# Reshaping a nanobody's interface with a DUF3039 protein

The starting design is a 125-residue nanobody modelled against a DUF3039 domain-containing protein. Structures and outcomes here are computed rather than measured, so every verdict on binding is a prediction.

Target sequence: MNGARRKAQSAISKGKCVSLAGLPIGCGKTVDPNKEFKNELSRREYGISGLCQSCQDKFDDMFSD

Starting nanobody: QVQLVESGGGLVQAGGSLRLSCAASGRTSRIFSVGWFRQAPGKEREFVAAIELLRGITYYADSVKGRFTISRDNAKNTVYLQMNSLKPEDTAVYYCAASRVPSDDPNDFEDADYWGQGTQVTVSS

A model of the two together, with the target as the first chain:
Amino acid sequence: MNGARRKAQSAISKGKCVSLAGLPIGCGKTVDPNKEFKNELSRREYGISGLCQSCQDKFDDMFSD
Amino acid sequence: QVQLVESGGGLVQAGGSLRLSCAASGRTSRIFSVGWFRQAPGKEREFVAAIELLRGITYYADSVKGRFTISRDNAKNTVYLQMNSLKPEDTAVYYCAASRVPSDDPNDFEDADYWGQGTQVTVSS
């Protein structure tokens, strides 16, 4: 069984952005938790979604409300 | 932080139609998918349909394909479930749910982070 939450947690435990084939976000790159995130909100979101800062920014840009 | 409110449920005869709405409020900027689940008395909650918000890809349980359509209205932060050709076995409480975790697997809708209160759909024969 592949779970999106399980995949995200695996990437987080390995210090990586979750890898999401076929999506414009989820790049799989290595994440340095000391330097990657521009604020605490983004760091907490990484702990849930597994997305690095640039992927979080891409998502926000696609849904600029 | 996100509140989901369902509406549109009710009583309808078999063969009829209903349209459910799920209105989202609060911090919706990190919602990656919105979906519908249903639970009939004495049964486990089951997946019905979802829409992935990044690309607009829709997913359906086999039991509802061809009869139900999920869609979204970005301007209103609202997702709809159009239910046609309803059957008594569609009777259930329908829940809107939203996920903060992106997925690239169409069968990967077992979890959600936010849930609505549910709306009753009853289909009489």

Residues are numbered sequentially along each chain, not by an antibody scheme. The nanobody's Phe32 in CDR1 and Leu53 and Leu54 in CDR2 cover a hydrophobic patch formed by target Ile25, Leu51, Phe59, Met62 and Phe63. Its Arg30 and Arg100 form salt bridges with target Asp60 and Glu45, respectively. CDR3 also lies against the target's N-terminal helix, where its aspartates pair with target Arg5 and Lys7.

Each candidate is made from the template, the best design so far, and compared with it.

## 1. Phe32→Leu

With Phe32→Leu in CDR1, computed binding goes down. The phenylalanine rests against target Ile25, Leu51 and Phe59, while the leucine candidate cannot be placed reliably. Leucine is also hydrophobic, so the patch probably needs the size or flat face of a ring.

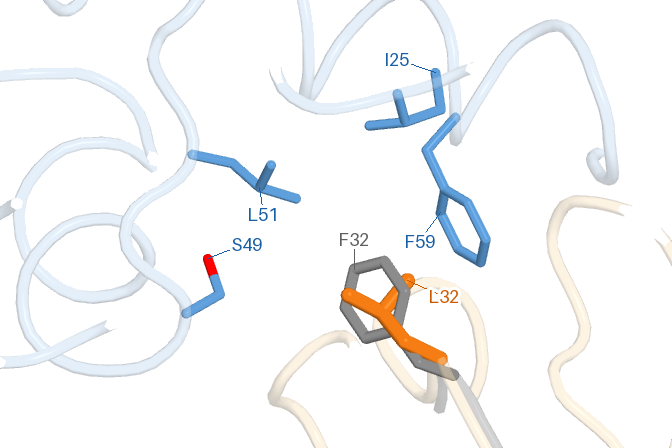
Phe32→Leu, with the old side chain gray, the new one orange, and target Ile25, Ser49, Leu51 and Phe59 blue. These views use one predicted model apiece and draw its polar contacts as dashes; the text goes by what most predictions agree on, which may be fewer bonds.

## 2. Ser29→Phe and Leu53→Trp

Combining Ser29→Phe in CDR1 with Leu53→Trp in CDR2 leaves the prediction about level. Position 29 only grazes the target before and after, and tryptophan leans on target Phe63 as leucine does. The extra bulk finds no firm new partner, and neither mutation is kept.

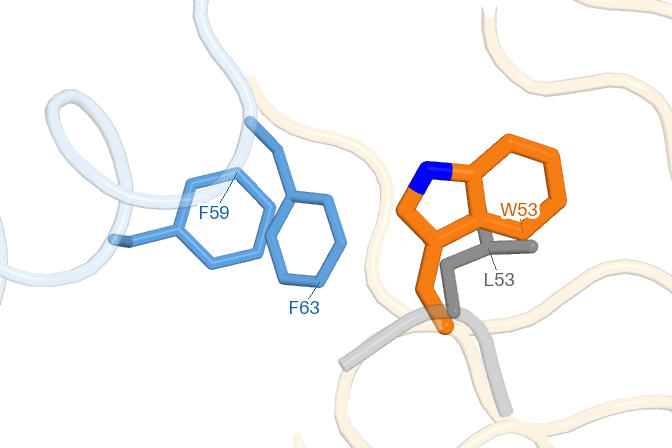
Leu53→Trp beside target Phe59 and Phe63.

## 3. Arg27→Thr and Asp104→Trp

The candidate carrying Arg27→Thr in CDR1 and Asp104→Trp in CDR3 is expected to be a weaker binder. Arg27 merely brushes target Leu41, but Asp104 pairs with target Lys7, hydrogen-bonds to the backbone of target Ala21 and touches target Leu20 and Leu23. No dependable complex emerges. Losing the aspartate seems the likelier cause, though it is not tested alone.

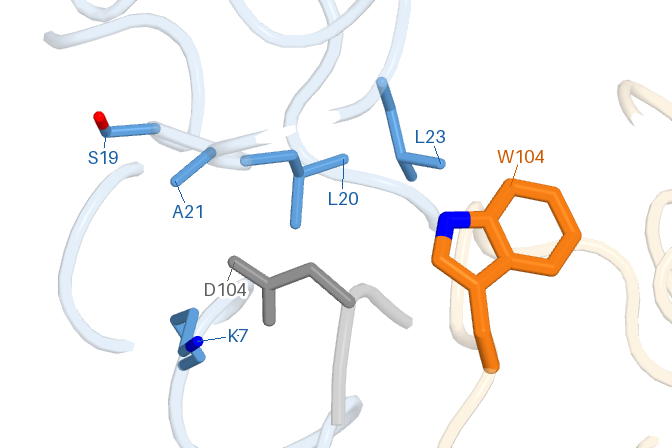
Asp104→Trp laid onto the earlier design's pose, near target Lys7, Leu20, Ala21 and Leu23.

## 4. Glu110→Val

Glu110→Val in CDR3 makes little difference to computed binding. The glutamate only skims target Asn2, and valine has no lasting contact, so in this template there seems little to lose. Glu110 stays.

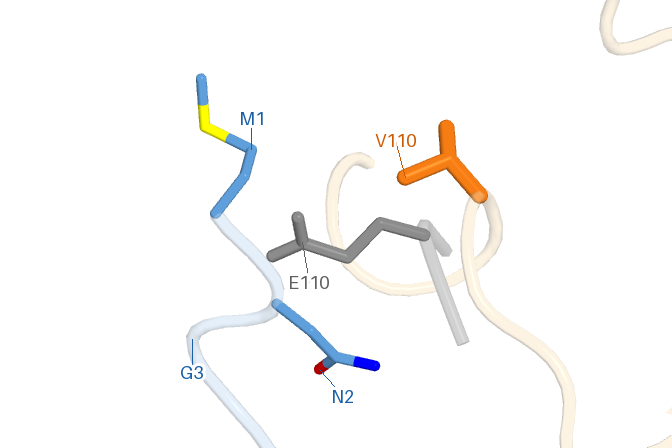
Glu110→Val near target Met1, Asn2 and Gly3.

## 5. Asp108→Asn

The modelled interface holds steady with Asp108→Asn in CDR3. Asparagine still lies against target Gly3 and Ala4 but gives up the hydrogen bond to the latter's backbone. Neither that bond nor the charge appears essential here, and the template is unchanged.

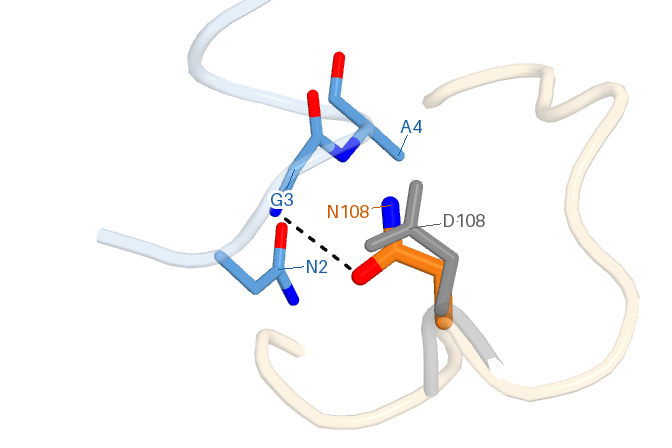
Asp108→Asn with target Asn2, Gly3 and Ala4.

## 6. Leu54→Gln and Asp113→Gly

Together, Leu54→Gln in CDR2 and Asp113→Gly in CDR3 come out behind in the prediction. Leu54 nestles among target Ile25, Phe59, Met62 and Phe63, and Asp113 forms a salt bridge with target Arg5. The candidate's placement is uncertain. A polar amide in an oily patch, the lost charge pair, or both could be responsible.

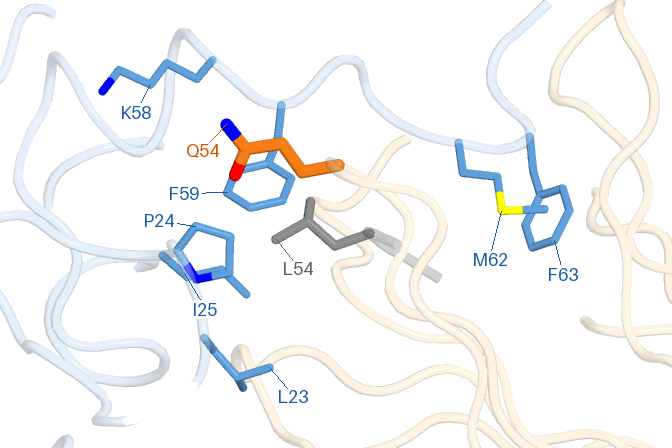
Leu54→Gln among target Ile25, Phe59, Met62 and Phe63.

## 7. Arg27→Lys

Arg27→Lys in CDR1 roughly ties with the template in the prediction and is not adopted. A faint contact with target Leu41 disappears, suggesting that it contributes little.

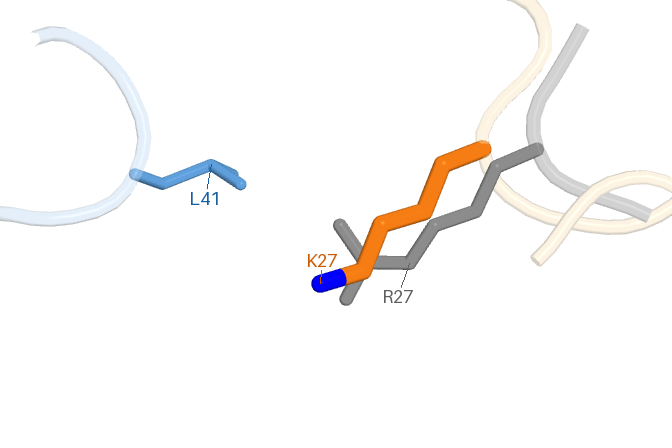
Arg27→Lys near target Leu41.

## 8. Ser103→Ala and Asp108→Gln

Computed binding is about the same after Ser103→Ala and Asp108→Gln in CDR3. Alanine, like serine, lightly touches target Ala4 and Leu23. Glutamine stays against target Gly3 and Ala4 without the backbone hydrogen bond, much as asparagine does. Neither mutation is retained.

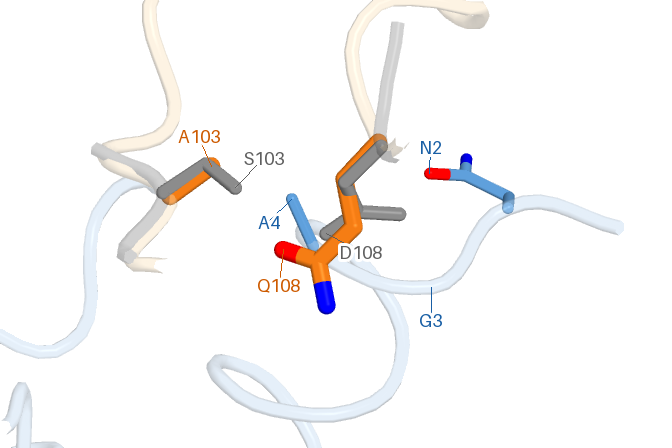
Asp108→Gln and Ser103→Ala with target Asn2, Gly3 and Ala4.

## 9. Ser103→Arg

Ser103→Arg leaves predicted binding essentially where it is. The longer side chain makes fuller contact with target Ala4 but forms no salt bridge. An added contact need not be a gain, and serine remains.

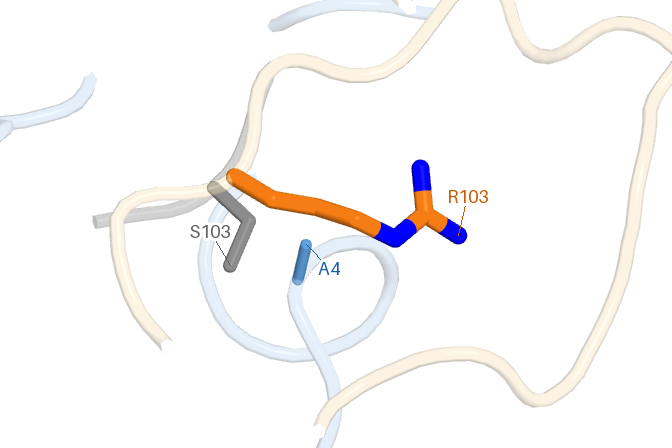
Ser103→Arg beside target Ala4.

## 10. Val101→Ala

With Val101→Ala in CDR3, the modelled interface improves greatly. Alanine touches target Ala4 and Arg5 just as valine does, and the differences lie elsewhere. Binder Arg30 gains a salt bridge to target Glu45 and contact with target Phe59, while binder Phe32 reaches target Ser49. Some contacts go, including the bridge from binder Asp104 to target Lys7.

A smaller side chain against the helix may let the whole nanobody settle more favorably. This candidate becomes the template.

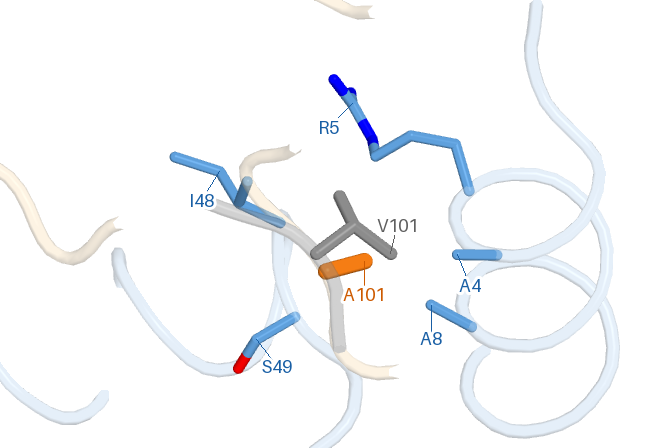
Val101→Ala among target Ala4, Arg5, Ala8, Ile48 and Ser49.

## 11. Ser103→Leu

Ser103→Leu sends computed binding sharply down. Serine sits just within reach of target Ala4, Leu20 and Leu23, and with leucine no trustworthy arrangement is found. Since arginine is tolerated alongside Val101, the fit with Ala101 may leave less room here.

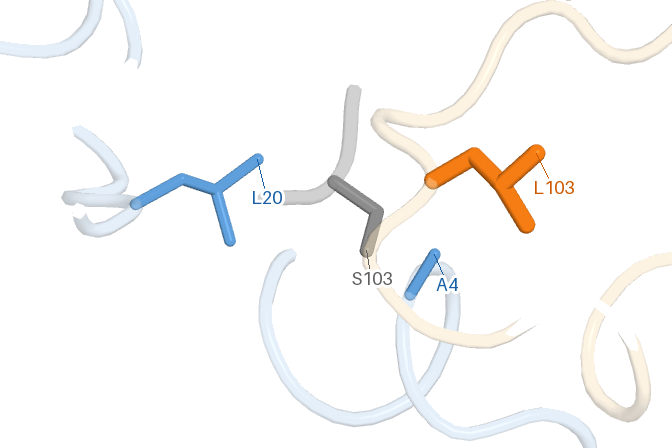
Ser103→Leu near target Ala4 and Leu20.

## 12. Ser99→Trp

Ser99→Trp in CDR3 comes out ahead in the prediction. Serine hardly reaches target Ala4, whereas the broad indole rests on target Asn2. Binder Pro102 picks up target Val18, and binder Asp104 regains its bridge to target Lys7. These gains apparently outweigh lost packing on target Leu23, Ile25 and Met62. Trp99 joins Ala101 in the template.

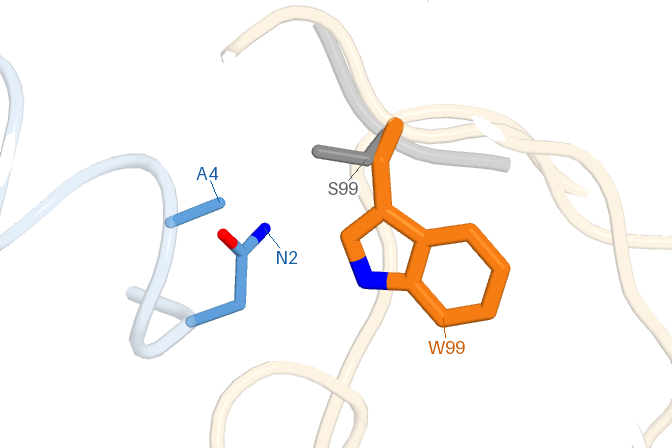
Ser99→Trp with target Asn2 and Ala4.

## 13. Phe32→Tyr and Ser103→Thr

Adding Phe32→Tyr and Ser103→Thr is expected to give a stronger binder. Tyrosine keeps the ring's contacts with target Ser49, Leu51 and Phe59, recovers target Ile25 and hydrogen-bonds to target Glu45. A ring bearing a hydroxyl plausibly suits a hydrophobic patch with an acidic rim.

Threonine, only a methyl group larger than serine, settles against target Ala4, while binder Asp104 again loses its bridge to target Lys7. The credit cannot be divided between the mutations, and both enter the template.

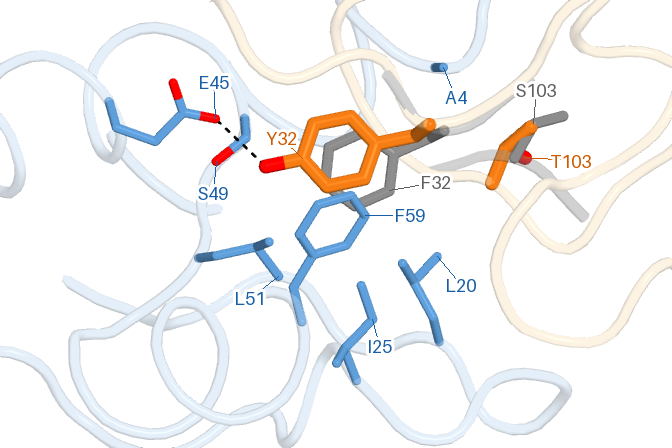
Phe32→Tyr and Ser103→Thr with target Ala4, Ile25, Glu45, Ser49, Leu51 and Phe59.

## 14. Glu110→Thr

The modelled interface deteriorates with Glu110→Thr. In this template the glutamate lies against target Asn2, hydrogen-bonds to the backbone of target Gly3 and pairs with target Arg6. Short, neutral threonine keeps only glancing contacts. A position that earlier accepts valine seems to need reach and charge once it is engaged.

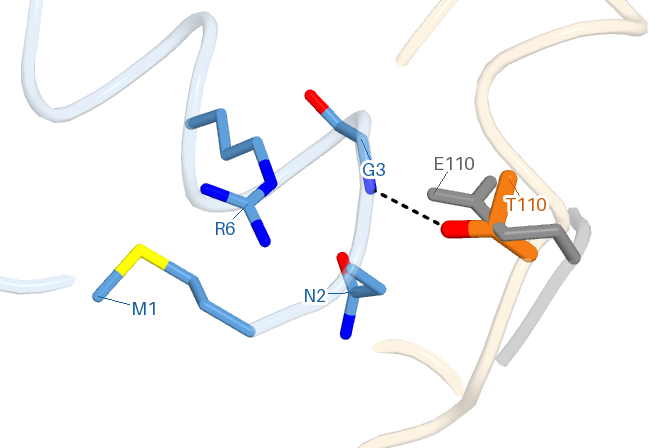
Glu110→Thr near target Met1, Asn2, Gly3 and Arg6.

## 15. Asp113→Ala

Asp113→Ala lowers computed binding. The aspartate hydrogen-bonds to target Asn2 and forms a salt bridge with target Arg5, and alanine can do neither. Binder Trp99 and Ala101 also lose contact with those two residues, respectively, so the carboxylate may help hold CDR3 in place.

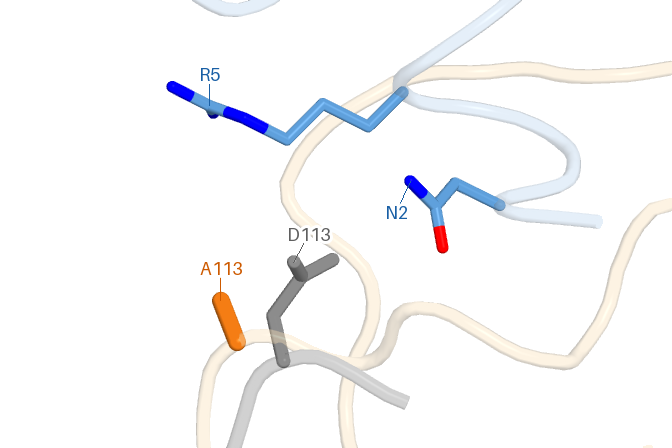
Asp113→Ala beside target Asn2 and Arg5.

## 16. Asp111→Ser and Asp113→Glu

The CDR3 pair Asp111→Ser and Asp113→Glu falls behind in the prediction. Glutamate preserves the bridge to target Arg5 but not the hydrogen bond to target Asn2, which serine only grazes where Asp111 packs. Binder Glu110 also loses its hold on target Asn2, Gly3 and Arg6. This acidic stretch appears to depend on geometry as well as charge, though either mutation could be the cause.

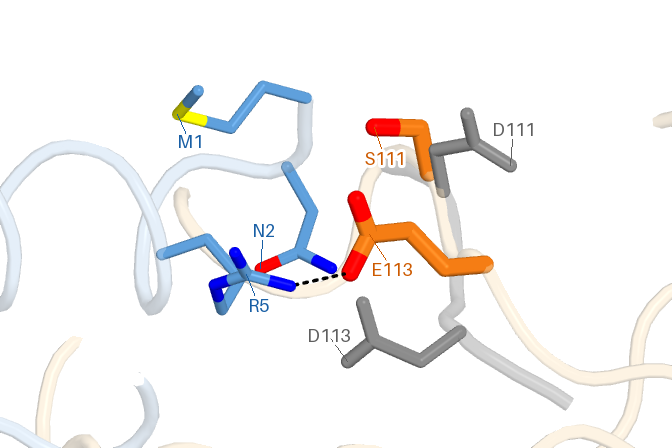
Asp113→Glu and Asp111→Ser with target Met1, Asn2 and Arg5.

## 17. Glu52→Leu

Glu52→Leu in CDR2 is expected to make a weaker binder. Glutamate rests against target Leu23, which leucine scarcely reaches despite being hydrophobic. Binder Arg30 loses a hydrogen bond to target Gln56, and framework Lys76 loses packing on target Phe63, hinting at a wider shift in fit.

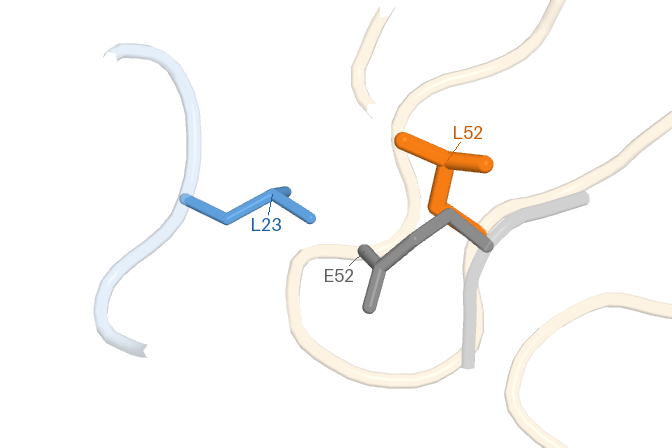
Glu52→Leu beside target Leu23.

## 18. Thr103→Arg

With Thr103→Arg, computed binding drops steeply. Both side chains touch target Ala4, so the local contact does not explain the result. Farther away, binder Tyr32 loses target Ile25 and its hydrogen bond to target Glu45, although binder Arg55 and Asp104 gain contacts. Arginine, tolerated in the starting design, may push this template out of its preferred seat.

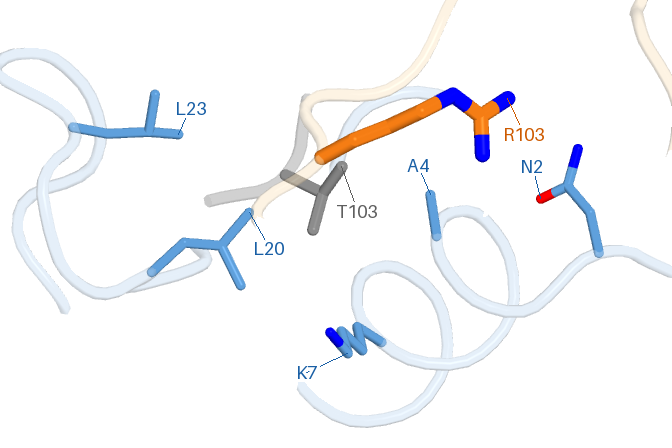
Thr103→Arg among target Asn2, Ala4, Lys7, Leu20 and Leu23.

## The resulting design

The best design is candidate 13, which carries Phe32→Tyr, Ser99→Trp, Val101→Ala and Ser103→Thr. It is predicted to bind far better than the start, and its interface is modelled with confidence.

Final nanobody: QVQLVESGGGLVQAGGSLRLSCAASGRTSRIYSVGWFRQAPGKEREFVAAIELLRGITYYADSVKGRFTISRDNAKNTVYLQMNSLKPEDTAVYYCAAWRAPTDDPNDFEDADYWGQGTQVTVSS

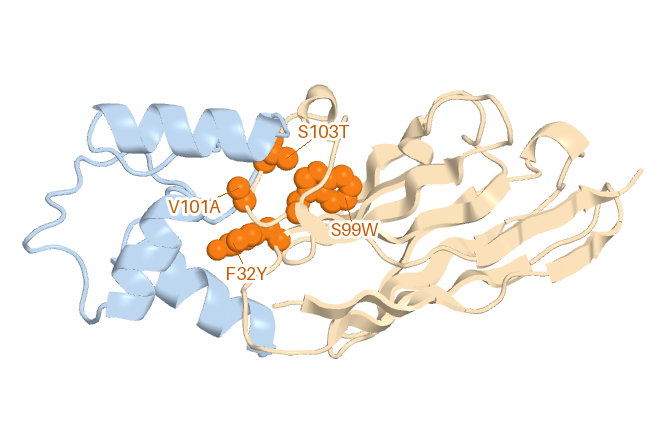
The final complex, with the target pale blue, the nanobody pale orange and side chains that differ from the start as orange spheres.

## What this target wants from a binder

On the target's hydrophobic patch, the predictions favor an aromatic ring at binder position 32, with leucine nearby at 54. The best design uses Tyr32, which also bonds to target Glu45, while its Arg30 and Arg100 meet the surrounding acidic residues.

Against the target's N-terminal region, they favor small side chains at binder positions 101 and 103, with Ala101 giving the largest gain, and tryptophan at 99. Acidic CDR3 residues complement the basic helix: Glu110 pairs with target Arg6, Asp113 with target Arg5, and Asp105 and Asp108 with target Lys7.

The predictions argue against leucine at binder positions 32 or 52, bulk at 103 once Ala101 is present, and removing the acids at 110 or 113 from the final interface. Binder Leu54, Asp104 and Asp111 also look worth keeping, although that evidence comes only from paired mutations.